# Side-chain replacements in a nanobody against a paired amphipathic helix protein

The target is a paired amphipathic helix protein from Medicago truncatula, possibly a single domain of it.

Target sequence: MKPQKMKRIYANRPVVDYEYVARYVMKVKTRFQHAGHVYSSFLDILQMYRQKEKNLDEVIREVAILFQGHDDLIHEFANFLPLRG

Starting nanobody: EVQLVESGGGLVQPGGSLRLSCTASGMLFDISRMGWYRQAPGNQRELAATISSGGSTNYADSVKGRFTISRDKNTVYLQMNSLKPEDTAVYYCHLALEFLPPFTADYWGQGTQVTVSS

The site is mostly helical. It combines nonpolar target residues, including V21, V25, L46 and F80, with the tyrosines Y18, Y39 and Y49 and the polar K29, Q47 and R50. The 118-residue nanobody initially meets it through its CDR1 and CDR3 loops. Numbering is sequential along each chain and follows no antibody scheme.

All structures and binding outcomes here are computed, not measured. Each trial makes replacements in the binder and is compared with the parent sequence, the best design up to that point.

## L97F

Binder L97, in CDR3, rests against target Y18. The bottom line on L97F is that predicted binding is essentially unaffected, and the parent sequence stays. Phenylalanine keeps the contact, and binder L28 also reaches Y18. Either nonpolar side chain seems able to cover this ring.

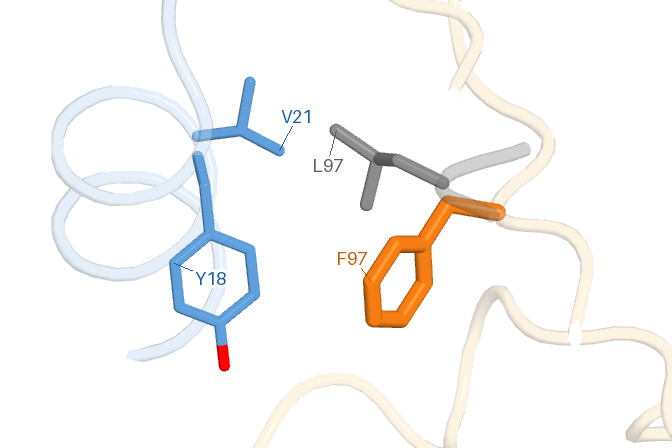
L97F beside target Y18 and V21, with the old side chain gray, the new one orange and target residues blue. Here and below, any dashes link polar atoms that lie close in one sampled model; a bond that most other predictions lack is treated as absent in the text.

## E98D/L100P/A105V

In CDR3, E98 lies against target R50 and makes a backbone hydrogen bond with it, L100 meets target L46, Y49 and F77, and A105 has no steady partner. The set is a predicted loss for binding and is dropped. No reliable pose emerges. Proline may distort the loop while giving up leucine's reach, but its effect is not isolated.

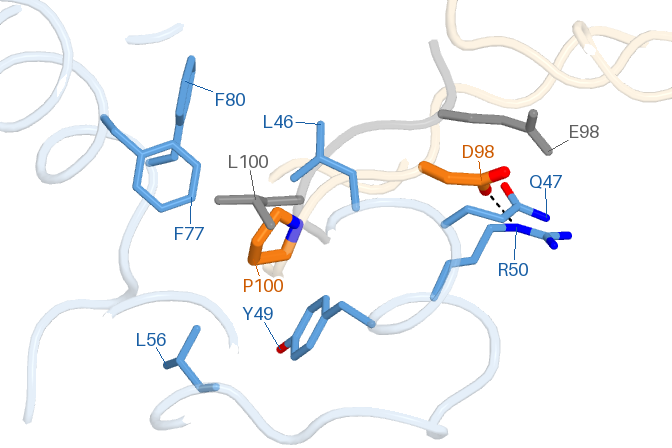
L100P and E98D near target L46, Y49, R50 and F77.

## F29N/A96L/F103L

F29, in CDR1, grazes target K29. In CDR3, A96 makes no lasting contact and F103 rests on target V16 and F80. Taken together, the replacements appear to favor predicted binding, and all three enter the parent sequence.

L103 keeps the same partners, while N29 and L96 have no steady ones. The pose shifts, bringing binder M27 to target Y18, F99 to F42 and P101 to R50. Better seating may explain the gain, though no single replacement can be credited.

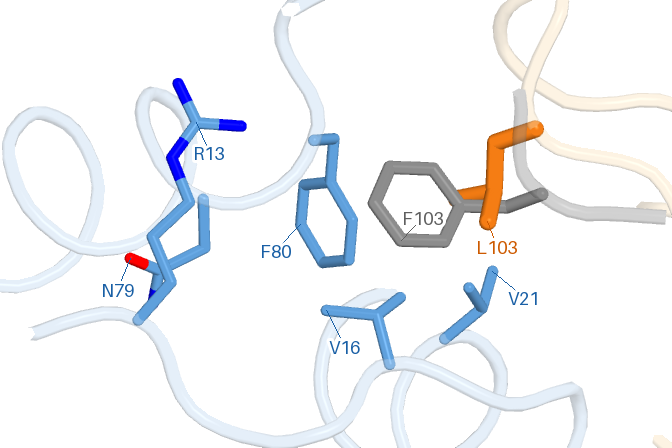
F103L near target V16, V21 and F80.

## F99L/P102D/L103R

Within CDR3, F99 contacts target V21, V25, F42, L46 and F80 and makes a backbone hydrogen bond with R50. P102 brushes target P82, and L103 covers V16 and F80. The result is much poorer predicted binding, and the set is discarded. The model cannot place the variant reliably. Losing the ring and putting charges near nonpolar surface could both contribute.

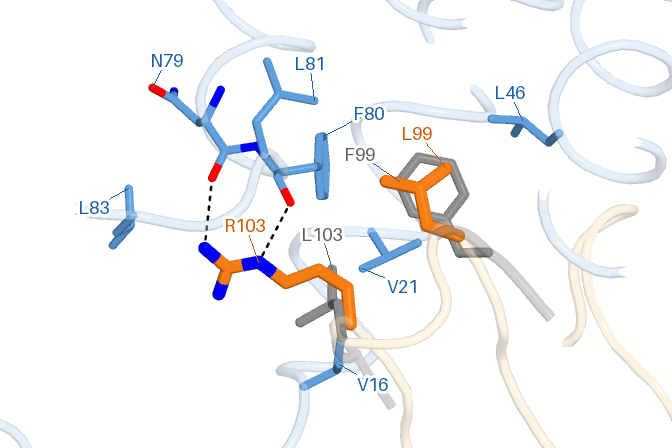
F99L and L103R near target V16, V21, L46 and F80.

## F99L

Here only F99 changes, amid the nonpolar cluster around target V25, F42 and L46. F99L is a large predicted loss for binding and is not kept. The pose becomes uncertain, so this replacement alone could account for the preceding result. Leucine is hydrophobic too, but probably lacks the size and flat shape to span the cluster.

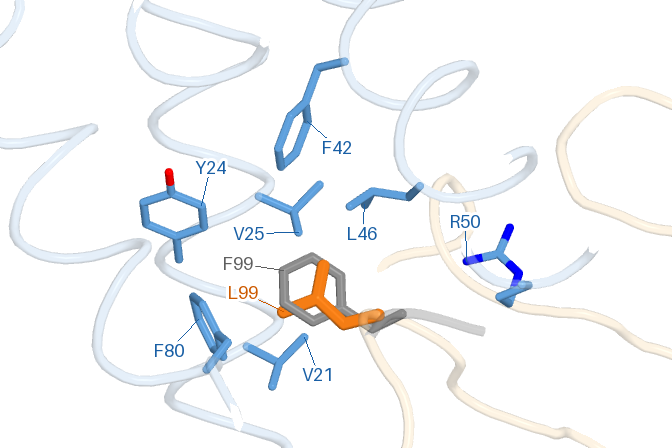
F99L among target V21, V25, F42, L46 and F80.

## L103M

Binder L103 sits against target V16 and F80. Taken on its own, L103M appears neutral for predicted binding, so leucine stays. Methionine reaches the same residues, suggesting that this patch accepts nonpolar chains of similar size, branched or not.

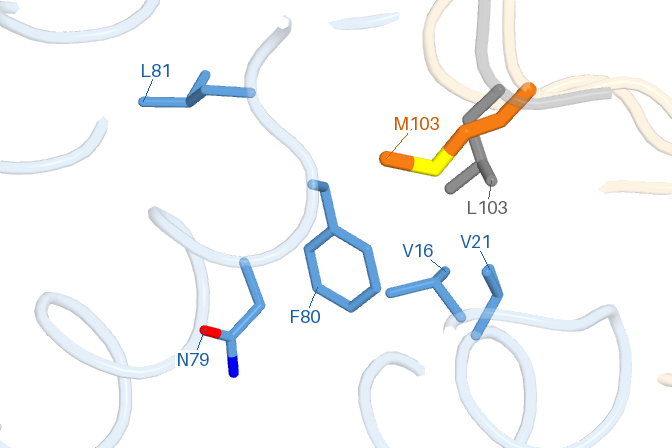
L103M beside target V16 and F80.

## D30Y/L103F/Y107W

D30, in CDR1, forms a salt bridge with target K29, hydrogen-bonds to Y39 and touches L43. In CDR3, L103 meets target V16 and F80, and Y107 meets Y18. Predicted binding comes out much poorer, with no dependable pose, and the set is rejected. Since F103 fitted the starting design, suspicion falls more on the lost aspartate or the bulky tryptophan.

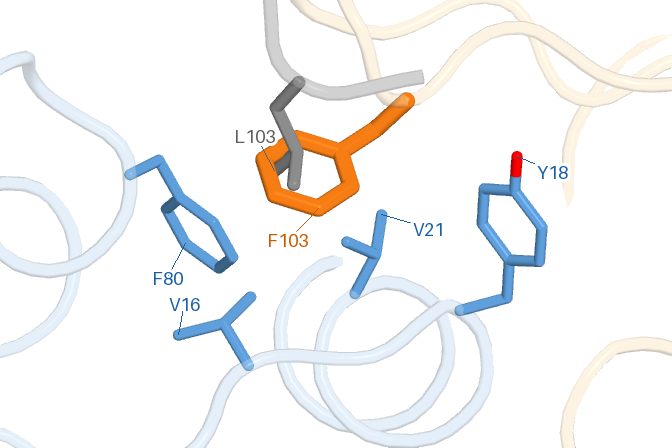
L103F near target V16, Y18 and F80.

## I31L/P102R/L103R

I31, in CDR1, nestles against target Y18, V21, A22 and V25. In CDR3, P102 skims target P82 and L103 contacts V16 and F80. In the model, this combination is a loss for binding, and it is left behind. Its placement is unresolved. Arginine seems ill suited to the nonpolar patch at V16 and F80, although the other replacements may matter too.

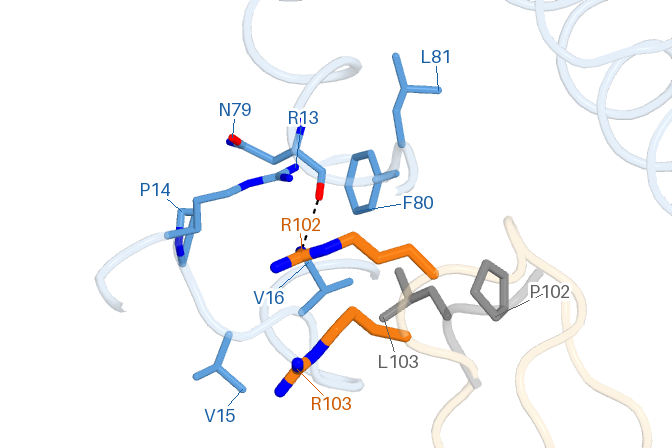
P102R and L103R near target V16, N79 and F80.

## L95I

L95, at the base of CDR3, makes only glancing contact with target Y18. By itself, L95I appears to disfavor predicted binding strongly, and leucine remains. No trustworthy pose is found. So light a contact does not explain the loss; branching nearer the backbone may disturb the loop's support.

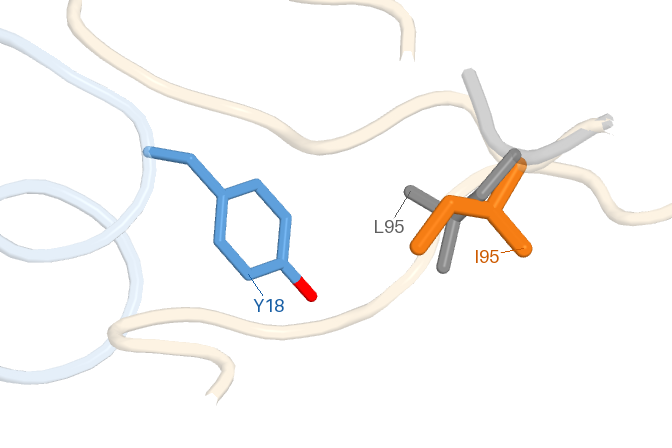
L95I near target Y18, with the variant laid onto the earlier design's pose.

## L97E

In the parent sequence, CDR3 residue L97 touches target Y18 and V21. The verdict on L97E is much poorer predicted binding, and it is discarded. The complex has no well-defined arrangement. Given that phenylalanine was tolerated earlier, the likely problem is the cost of stripping water from a carboxylate against nonpolar surface.

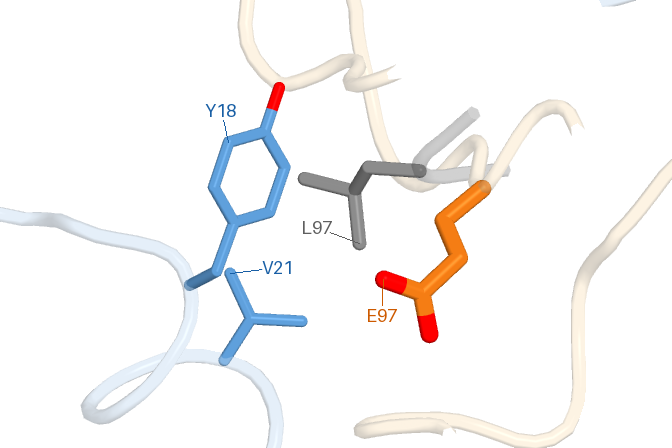
L97E beside target Y18 and V21.

## G26R

G26, in CDR1, only brushes target Y18. As modelled, G26R is a loss for binding, so glycine stays. Arginine lies against Y18 and forms a salt bridge with target E19, but the pose shifts, and binder L28 gains contact with Y18 as M27 loses it. These contacts do not explain the decline. Glycine's backbone freedom may be worth more than the new ion pair.

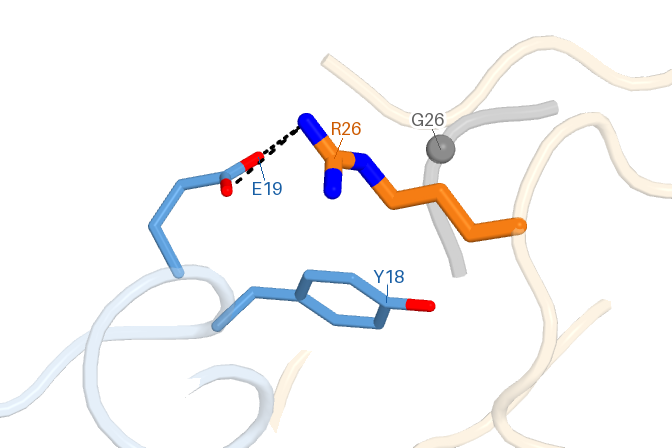
G26R near target Y18 and E19.

## G54D

G54, in CDR2, has no steady contact with the target. Taken alone, G54D appears to favor predicted binding strongly, and it joins the parent sequence. Aspartate hydrogen-bonds to target Q47, while binder S32 gains a hydrogen bond to target Y18 and M27 leaves that ring. A carboxylate is a good acceptor for glutamine's amide, and the bond plausibly gives CDR2 an anchor of its own.

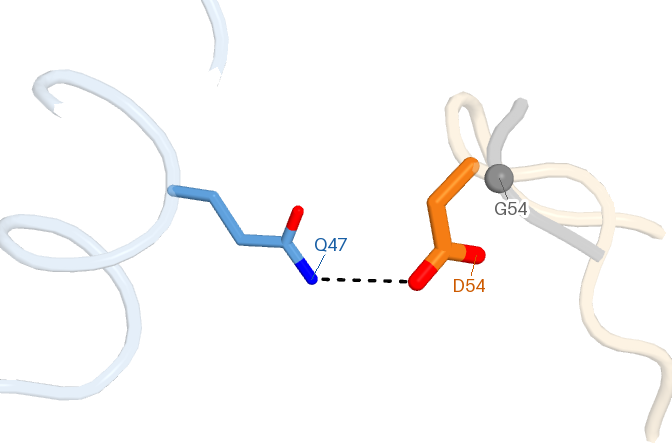
G54D beside target Q47.

## I31L/L95E/F99D

I31 in CDR1 contacts target Y18, V21, A22 and V25. In CDR3, L95 now rests on Y18, and F99 occupies the nonpolar cluster. The bottom line is much poorer predicted binding, and the set is dropped. No convincing pose remains. Aspartate at 99 probably both underfills the cluster and buries a charge, though it is not tested alone.

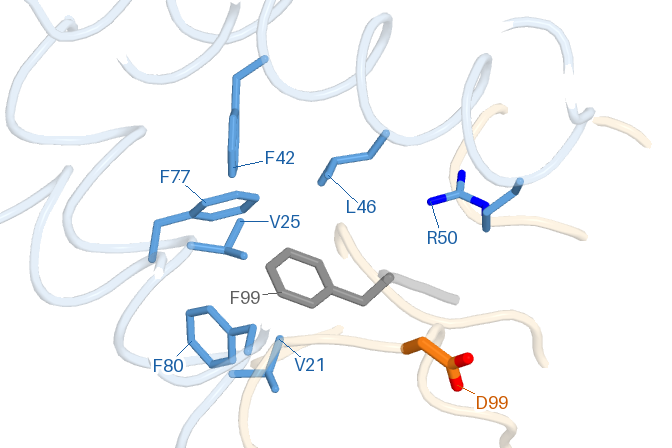
F99D among target V25, F42, L46 and F80, with the variant laid onto the earlier design's pose.

## D30I

D30, in CDR1, hydrogen-bonds to target Y39 and lies against Y39 and L43. D30I amounts to a large predicted loss for binding and is rejected. The model settles on no firm pose. Isoleucine cannot accept the tyrosine's hydrogen bond and offers no charge to nearby target K29, so the position likely needs polar chemistry.

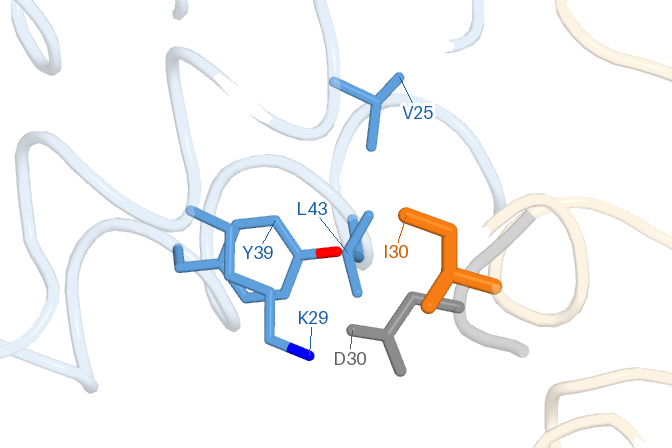
D30I near target K29, Y39 and L43.

## L28Y/F99N/L100Y

L28, in CDR1, touches target V25 and M26 and makes a backbone hydrogen bond with Y18. In CDR3, F99 fills the nonpolar cluster and L100 meets target Y49, F77 and F80. Together, the replacements appear to disfavor predicted binding strongly, and none is kept. The docking is uncertain. A small polar residue at 99 might suffice to cause this, and the tyrosines may add crowding.

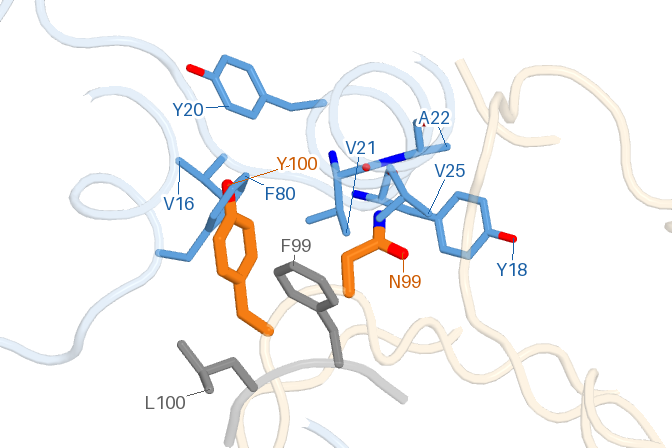
L100Y and F99N near target V21, V25 and F80, with the variant laid onto the earlier design's pose.

## E98W

E98, in CDR3, lies along target R50 and shares a backbone hydrogen bond with it. E98W gives much poorer predicted binding, so glutamate stays. No pose is well supported. Tryptophan could in principle keep a backbone bond, which points to its bulk or the loss of negative charge near arginine.

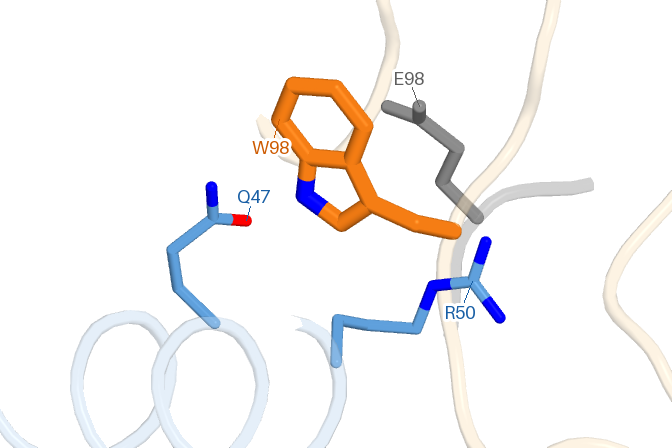
E98W near target Q47 and R50.

## I31Y/F99Y/L100E

I31 in CDR1 fits against target Y18, V21, A22 and V25. In CDR3, F99 sits in the nonpolar cluster and L100 against target Y49, F77 and F80. On the computed evidence, the set is a large loss for binding, and the parent sequence stands. The binder's position is left in doubt. Each replacement brings a polar group to largely hydrophobic surface, so any could be responsible.

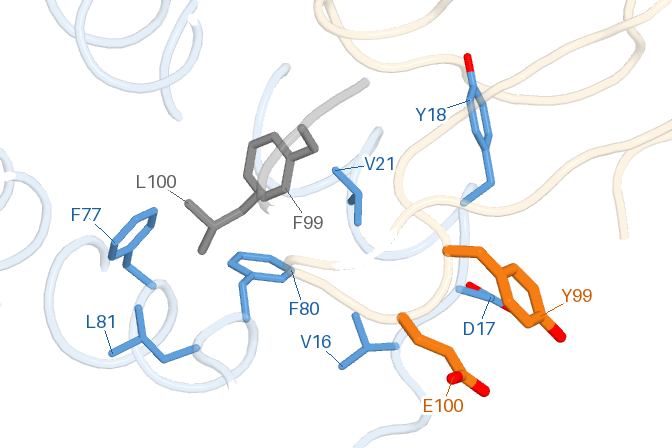
F99Y and L100E near target V21, F77 and F80, with the variant laid onto the earlier design's pose.

## L28F/I31L/L95Q

In CDR1, L28 contacts target Y18, V25 and M26, and I31 covers the adjoining stretch of helix. L95 in CDR3 touches target Y18. As a group, the replacements appear to disfavor predicted binding strongly and are discarded. A credible pose is again missing. Altered shape at 28 and 31 or polarity at 95 may spoil the fit; I31L is never tested separately.

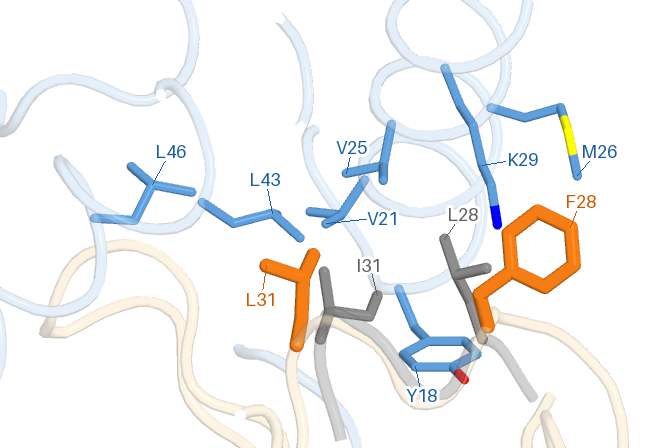
I31L and L28F near target Y18, V21, V25 and M26.

## What the target asks of a binder

The best design overall carries F29N/G54D/A96L/F103L. Its predicted binding is far better than the starting nanobody's, and its interface is modelled with confidence.

Final sequence: EVQLVESGGGLVQPGGSLRLSCTASGMLNDISRMGWYRQAPGNQRELAATISSDGSTNYADSVKGRFTISRDKNTVYLQMNSLKPEDTAVYYCHLLLEFLPPLTADYWGQGTQVTVSS

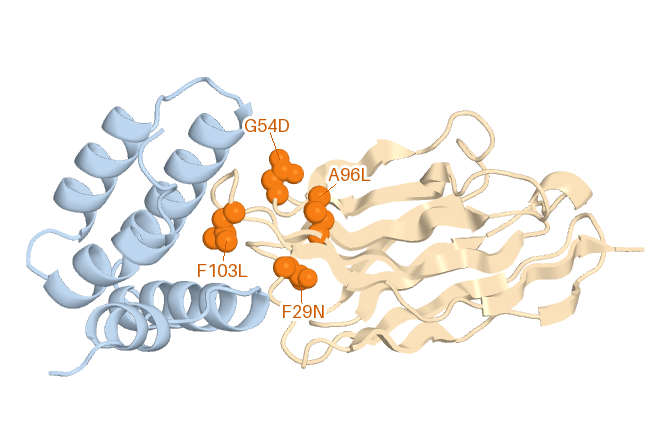
The final complex, with the target pale blue, the binder pale orange and side chains that differ from the start as orange spheres.

The predictions favor a hydrophobic center built on binder F99, whose ring spans target V21, V25, F42, L46 and F80. Around it, they favor nonpolar side chains: leucine at 95, leucine or phenylalanine at 97, and leucine or methionine at 103. Binder L28, I31 and L100 extend this surface, although their individual requirements remain unresolved.

At the polar edges, the predictions favor acidic binder residues: D30 at target Y39, D54 at Q47 and E98 beside R50. They argue against shrinking F99, placing charge at 97, making 30 or 98 hydrophobic, and exchanging leucine for isoleucine at 95. They also favor glycine over arginine at 26, where a new salt bridge comes with poorer predicted binding.